# Editing a nanobody against an actinomycete nitroreductase domain

Target, a nitroreductase domain-containing protein from Actinomycetes: MTLPFTDLNHVLTTTRSVRLRLDYDRPVPLDLVGECLQLAVQAPTGGGAEDWRWLVVGDPALKAELATLYHAAYRTHVHEPLHSAAGTGNDLVRGRLGGVDADGTVSARTARILAGAEHLAQHIGRAPYLVIPCATRPDPTTGGPGTNSALYGSLYPAIWQFNLALRARGLGTVITTLHLHHAAAVATLLGIPDGAVQITMLPVAYTLGTDFRVAARRPVRSVSYLDRWGTPLPYRDKPVDRLTGEDHR

Starting nanobody (VHH): DVQLVESGGGLVQPGGSLRLSCAASGRISSGTLIGWFRQAPGKAREFVVAIFRNRPYRDAVSLEGRFTISRDNAKNTVYLQINSLRPEDTAVYYCASMLLTSSSSRSRPESWNYWGQGTLVTVSS

Predicted structure:
Amino acid sequence: MTLPFTDLNHVLTTTRSVRLRLDYDRPVPLDLVGECLQLAVQAPTGGGAEDWRWLVVGDPALKAELATLYHAAYRTHVHEPLHSAAGTGNDLVRGRLGGVDADGTVSARTARILAGAEHLAQHIGRAPYLVIPCATRPDPTTGGPGTNSALYGSLYPAIWQFNLALRARGLGTVITTLHLHHAAAVATLLGIPDGAVQITMLPVAYTLGTDFRVAARRPVRSVSYLDRWGTPLPYRDKPVDRLTGEDHR
Amino acid sequence: DVQLVESGGGLVQPGGSLRLSCAASGRISSGTLIGWFRQAPGKAREFVVAIFRNRPYRDAVSLEGRFTISRDNAKNTVYLQINSLRPEDTAVYYCASMLLTSSSSRSRPESWNYWGQGTLVTVSS
């Protein structure tokens, strides 16, 4: 089997959250998902604990039930706040998703993100697999910031490594958390014990096309500081195809 | 409100079987979990098994395959089939229900909203 993408920088710079371009009609071999999981578990894990458990859900009836819960959460926590005068939608639109234009209308970037979220909420149950990584650690609500960082810092490196492995094989996904509003119902449907913590839900499919582009990002110096908060890192962004390390030999 | 009425308890010999019934009435929604706990003399109430949208839920630490839950949606009745009964299965068996929320614990009795009065199962040689 030949990987579509073998250049590390290309995979790192073109792996996107895929909401609109998941191919729901093309089956995905389970062994291909397994290969991506085998790569994912090479990620660092705190103390070598391997506290991760990966649910791979392919059963159509279970996927439909998960999709119903996901869609219900989307309605309550995304759709309703966007149409509410009560102000909860203001944080979602005005603060976290790029805000509104000067005339109060939703920016084009924000509108595209919201359209993708709506499309995913309508179709997520059609993905060939829903992958739900869990942690087997004790109740995280008793931990402070350091404990929570260790828990999620043991899971999210593997989850992102899974995303990269998928991209390299022409597959796509998106990290989603809306189902967590119904975490106990999800856990009950899937037999997840009380002691396990659900991290995210990943719809896995081939993508419609593979021409994903480098994302627009702020210059590194505008989000990075040397030594103290607020002192900009003296680094000038380069074209992505020049991020080779050769200039510093 | 939800009302739960258990029946089917009794005296049985080791190796026997019983089917317990839980007739549920009142406000039952699609988010409702219905299940069974048991309490042996001098012991804490212990989660046995539950059913959600016709799917059984068991604790990761199973009581083996001897306990089977099922539901008759037409009668709004949940059944617990107990096979290969042992003296240590002697307990009062409670039907309970809860509305699942984002943070609901399913194995902790404190998380369950409504309880039946219980039905006694005695297993004696």

The site on the target combines helical surface, including Leu62, Glu65, Leu69 and the stretch from Leu180 to Leu189, with a loop running from Gly191 to Asp194. The nanobody starts with CDR2 against the helices and the beginning of that loop, while CDR3 reaches His181, Ala187 and the loop around Asp194.

All structures and binding changes here come from computer prediction, with nothing measured at the bench. Residues are numbered sequentially along each chain, without an antibody numbering scheme. Every edit is to the nanobody, and each variant is compared with the reference, meaning the best design up to that point.

## The target loop, Gly191 to Asp194

Changing serine 107 to threonine in CDR3 gives higher predicted affinity. The serine hydrogen bonds to the target's Asp194 through both backbone and side chain. Threonine keeps those bonds and also packs against Asp194, plausibly thanks to its extra methyl group. Elsewhere, the nanobody's Ala60 and Arg106 stop packing on the target's Pro193 and Ala187, respectively. This variant becomes the reference.

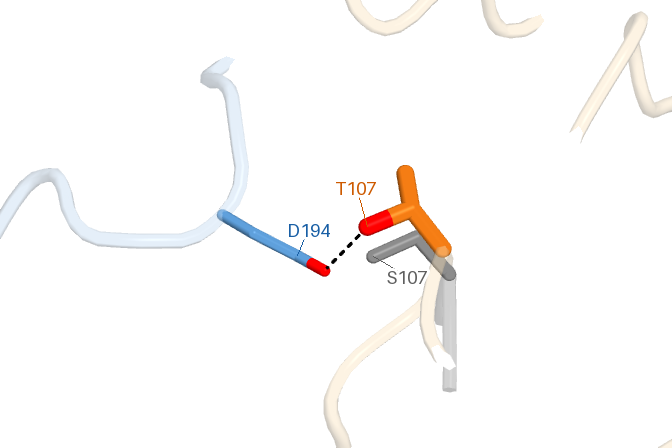
Serine 107 to threonine beside the target's Asp194, with the old side chain in gray, the new one in orange and target residues in blue. Throughout, dashed lines are the polar contacts of just the one model drawn; the discussion ignores those that don't recur across predictions.

Tyrosine 57 to arginine, in CDR2, underperforms badly in silico. In the reference, Tyr57 lies against the target's Thr188 and Gly191 and hydrogen bonds to the backbone of Ile192. The variant cannot be placed reliably on the target, so its contacts are unknown, but a flexible, charged chain is probably a poor substitute for a flat ring here.

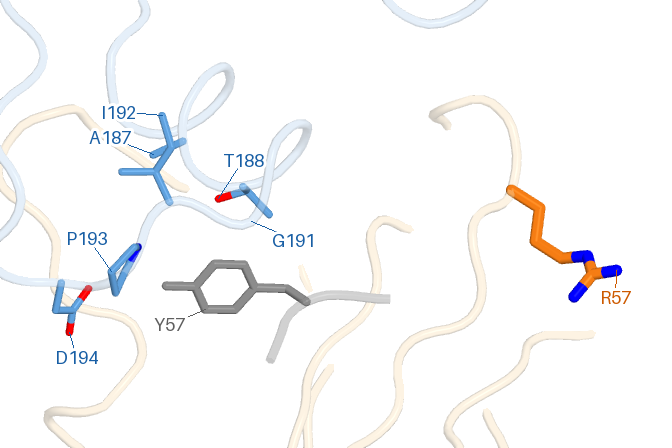
Tyrosine 57 to arginine, overlaid on the reference pose, near the target's Thr188, Gly191 and Ile192.

The milder edit of tyrosine 57 to phenylalanine has a negative predicted effect. The ring still rests on the target's Thr188 and Gly191, but the bond to the Ile192 backbone disappears. Since the two side chains differ only by a hydroxyl, that group appears to be useful in its own right.

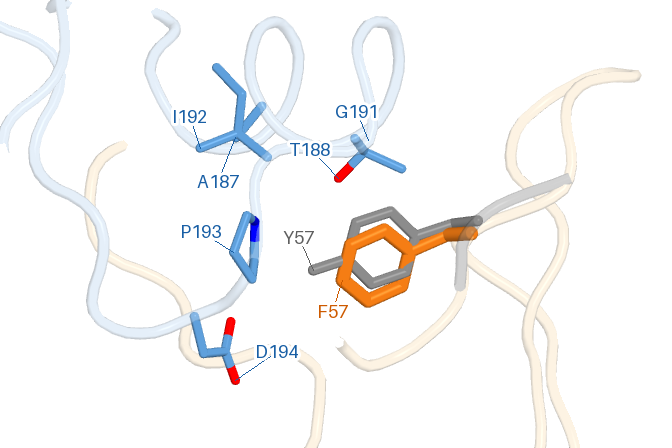
Tyrosine 57 to phenylalanine beside the target's Thr188, Gly191 and Ile192.

With arginine 108 changed to glutamate in CDR3, predicted affinity is much lower. Arg108 only grazes the target's Asp194, and the variant yields no trustworthy pose. So faint a contact does not explain the loss, although placing a negative charge near an aspartate could be unfavorable.

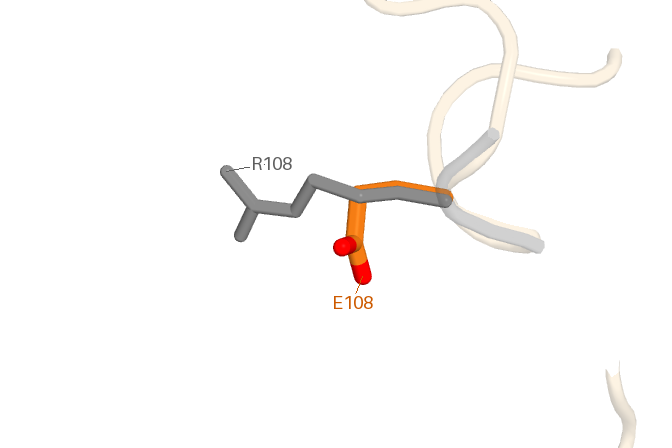
Arginine 108 to glutamate, with no target residue near enough to be drawn.

Combining tyrosine 57 to glutamine with aspartate 59 to arginine, both in CDR2, has a strongly negative predicted effect. Glutamine can hydrogen bond but lacks the ring that covers the target's Thr188 and Gly191, while the original Asp59 makes only marginal contact with Pro193 and Asp194. No dependable pose emerges. The result fits the other edits at 57, though Arg59 may share the blame.

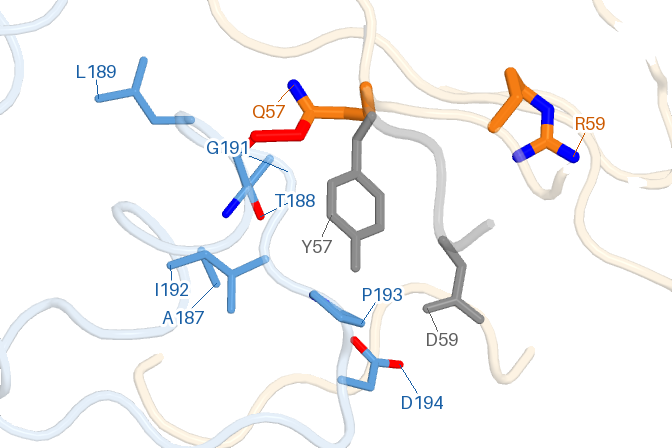
Tyrosine 57 to glutamine and aspartate 59 to arginine, with the target's Thr188 and its Gly191 to Asp194 loop.

A variant carrying phenylalanine 52 to leucine in CDR2 and arginine 106 to tyrosine in CDR3 underperforms by a wide margin in silico. In the reference, Phe52 sits on the target's Ala185, Thr188 and Leu189. Arg106 forms a salt bridge with Asp194, bonds to it through its own backbone, and hydrogen bonds to the Ile192 backbone. The edits shrink a hydrophobic side chain and remove a charge, and either could be why the variant has no well-defined pose.

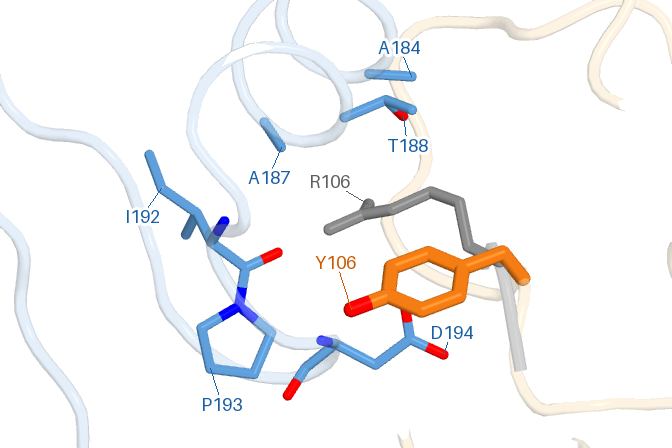
Arginine 106 to tyrosine, overlaid on the reference pose, near the target's Ile192 and Asp194.

## The helical face around Glu65 and Leu69

Glycine 31 to tyrosine in CDR1, together with arginine 55 to tyrosine in CDR2, greatly outperforms the reference in silico. Gly31 has no persistent contact with the target, whereas Tyr31 packs against Leu69 and His182. Arg55 lies on the target's Leu62 and forms a salt bridge with Glu65; Tyr55 gives up that bridge but packs against Leu62, Glu65 and Leu189. The nanobody's Tyr57 also gains a hydrogen bond to the Asp194 backbone.

Broad rings suit exposed leucines, so covering more hydrophobic surface is a likely explanation, though the credit cannot be divided between the edits. Both tyrosines join Thr107 in the new reference.

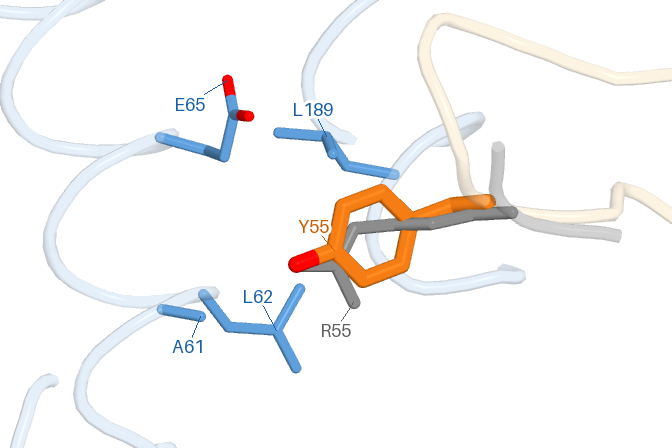
Arginine 55 to tyrosine among the target's Ala61, Leu62, Glu65 and Leu189.

Predicted affinity is lower when arginine 53 goes to histidine in CDR2 and arginine 106 goes to lysine. His53 packs on and hydrogen bonds to the target's Glu65, replacing the salt bridge made by Arg53. Lys106 retains the salt bridge and backbone bond to Asp194 and rests on Thr188, but loses the bond to the Ile192 backbone. Tyr57 and Thr107 lose some packing on the target loop too. Either edit could be responsible, as each gives up an interaction that arginine supplies.

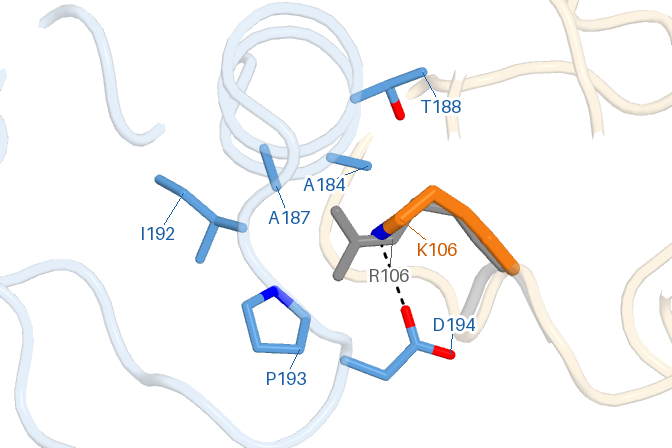
Arginine 106 to lysine near the target's Thr188, Ile192 and Asp194.

In CDR1, tyrosine 31 to leucine plus leucine 33 to methionine underperforms in silico. Leu31 only brushes the target's Leu69 and Ala185, in place of the tyrosine's packing on Leu69 and His182. Met33 reaches Thr188 more fully than Leu33 does, and the nanobody's Arg106 picks up contacts with Ala187 and Pro193, but Tyr55 and Tyr57 each lose some of theirs. The added contacts apparently fail to compensate, perhaps because leucine is too short to bridge the gap at 31.

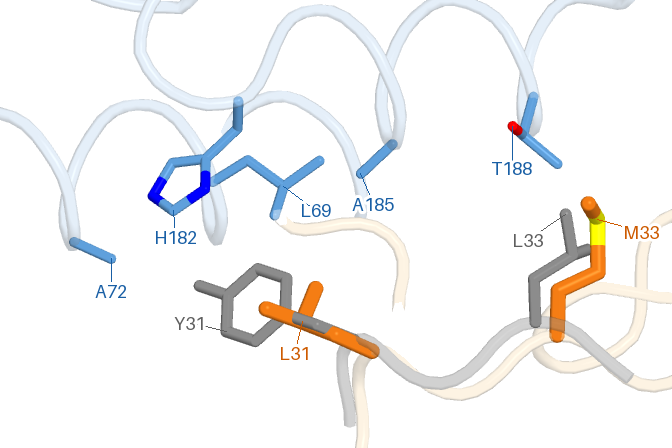
Tyrosine 31 to leucine and leucine 33 to methionine, with the target's Leu69, His182, Ala185 and Thr188.

## CDR3 and CDR1 along the His181 to Asp194 stretch

Serine 104 to isoleucine, in CDR3, leaves predicted affinity essentially unchanged. The serine skims the target's Ala184 and Asp194, and isoleucine just skims Ala184. Elsewhere, Arg106 gains packing on the target's Ala187, while Tyr57 and Ser102 lose theirs on Ile192 and His181. The larger side chain seems to find little to bury, and the reference keeps Ser104.

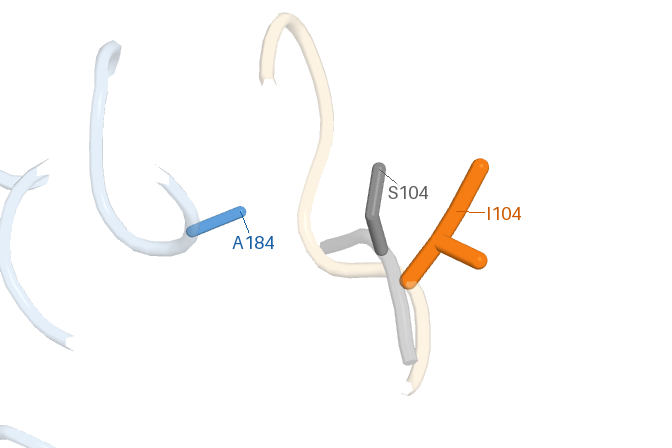
Serine 104 to isoleucine next to the target's Ala184.

Reverting threonine 107 to serine has a roughly neutral predicted effect. The hydrogen bonds to the target's Asp194 survive, and the packing against it goes. Arg106 gains contact with the target's Ala187, while Tyr55 and Tyr57 lose a little. Threonine's earlier advantage therefore seems to depend on the rest of the design, and the contacts do not show why. The reference retains Thr107.

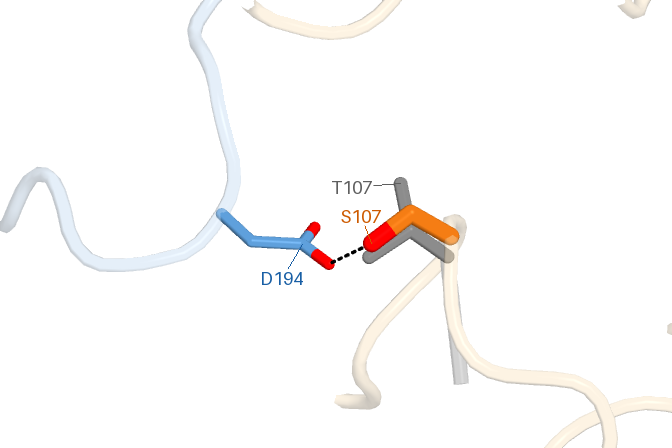
Threonine 107 to serine beside the target's Asp194.

For tyrosine 31 to glutamate paired with serine 104 to glycine, the predicted effect is negative. Glu31 makes only glancing contact with the target's Leu69, His182 and Ala185, and Gly104 has no lasting contact at all. Tyr55, Ser102 and Thr107 also lose some packing. A carboxylate is a poor partner for leucine, so the missing ring is the likelier cause, although glycine could also loosen CDR3.

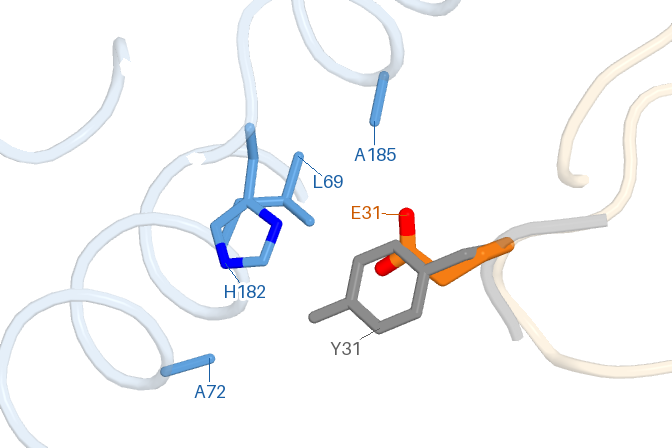
Tyrosine 31 to glutamate near the target's Leu69, Ala72, His182 and Ala185.

Leucine 33 to threonine with leucine 100 to tyrosine gives far lower predicted affinity. Position 33 stays at the fringe of the interface, with threonine just reaching the target's Ala185 and Thr188. The larger change is in CDR3, where Leu100 fits against the target's Ala184, Ala185 and Thr188, but Tyr100 lies on His182 instead. Tyr55 loses its packing on Glu65, and Tyr57 loses both its packing and its bond to Ile192. The ring may be too bulky for the leucine's spot and shift the nanobody, though Thr33 could contribute.

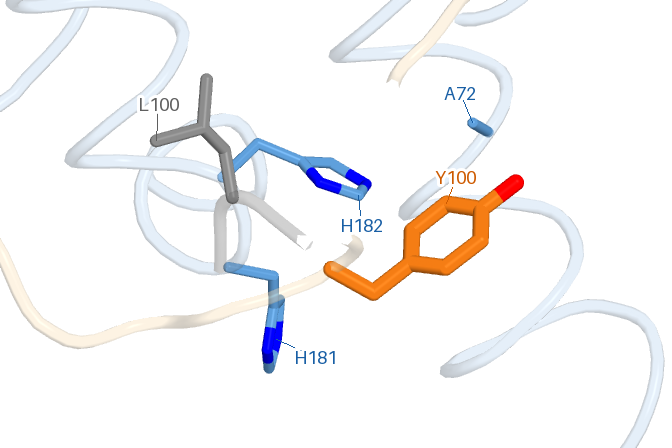
Leucine 100 to tyrosine near the target's Ala72, His181 and His182, with the reference nanobody overlaid on the new pose.

## The acidic residues Asp194 and Glu65

On its own, arginine 106 to asparagine has a large negative predicted effect. The short, neutral side chain hydrogen bonds to the target's Thr188, but the salt bridge and the bonds to Asp194 and Ile192 are all gone. The nanobody's Tyr57 also loses part of its hold on that loop. This suggests that position 106 needs reach, charge or both.

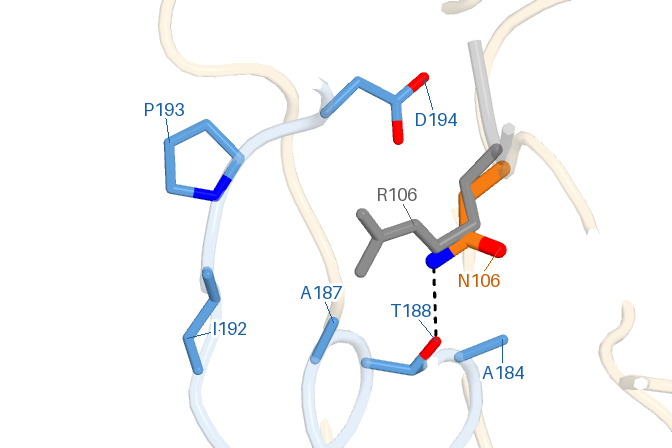
Arginine 106 to asparagine near the target's Thr188, Ile192 and Asp194.

Arginine 53 to phenylalanine, combined with threonine 107 to valine, underperforms severely in silico. Phe53 packs on the target's Glu65 and Val107 on Asp194, but the salt bridge to the former and position 107's hydrogen bonds to the latter are lost. Tyr55, Tyr57 and Ser102 shed some packing as well. Both edits put a nonpolar group against a carboxylate, which is probably costly, though their shares cannot be separated.

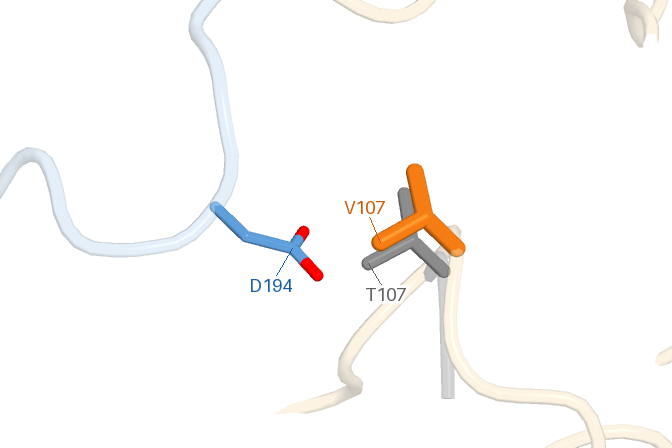
Threonine 107 to valine beside the target's Asp194.

Predicted affinity is also much lower with arginine 106 changed to glutamine. Gln106 keeps its backbone bond to the target's Asp194 and hydrogen bonds to Thr188 and the Ala184 backbone, but has neither the salt bridge nor the bond to Ile192. Neutral bonds to the helix appear unable to replace arginine's charged grip on the loop.

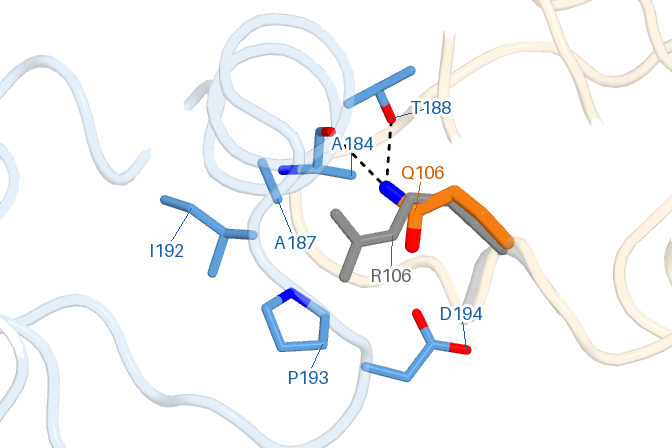
Arginine 106 to glutamine near the target's Ala184, Thr188, Ile192 and Asp194.

## What this target wants from a binder

The best design overall carries glycine 31 to tyrosine, arginine 55 to tyrosine and serine 107 to threonine. It far outperforms the starting nanobody in silico, and its modelled interface is of moderate confidence.

Final nanobody: DVQLVESGGGLVQPGGSLRLSCAASGRISSYTLIGWFRQAPGKAREFVVAIFRNYPYRDAVSLEGRFTISRDNAKNTVYLQINSLRPEDTAVYYCASMLLTSSSSRTRPESWNYWGQGTLVTVSS

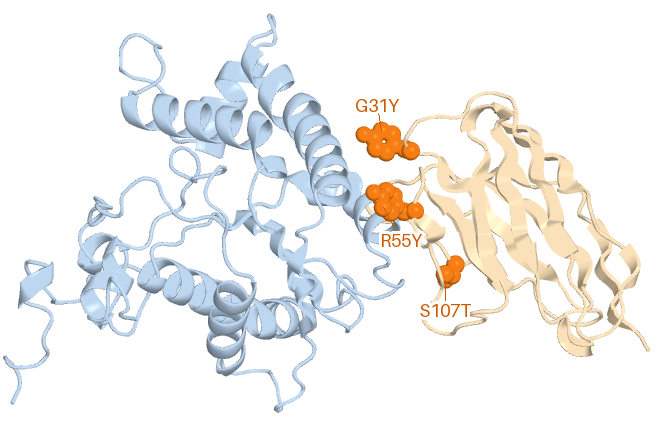
The whole final complex, with the target in pale blue, the nanobody in pale orange and side chains that differ from the start as orange spheres.

On the helices, the predictions favor broad hydrophobic coverage: the nanobody's Tyr31 over the target's Leu69 and His182, Tyr55 over Leu62 and Leu189, and Phe52 and the more compact Leu100 around Ala185 and Thr188. They also favor keeping Arg53 opposite the target's Glu65. These preferences all rest on paired edits, so they are less certain individually.

The clearest evidence concerns the target loop. There the predictions favor tyrosine at nanobody position 57, for both its ring and its hydroxyl, and arginine at 106, which engages Asp194 and the Ile192 backbone together. Position 107 appears to want a small hydroxyl side chain, threonine or serine, which bonds to Asp194 alongside the nanobody's Ser105. Position 104 tolerates isoleucine without benefit.

The predictions argue against neutral replacements at 106, glutamate at 108, trading the ring at 31 or 57 for a nonaromatic side chain, and putting nonpolar groups in place of the partners that Glu65 and Asp194 have at 53 and 107.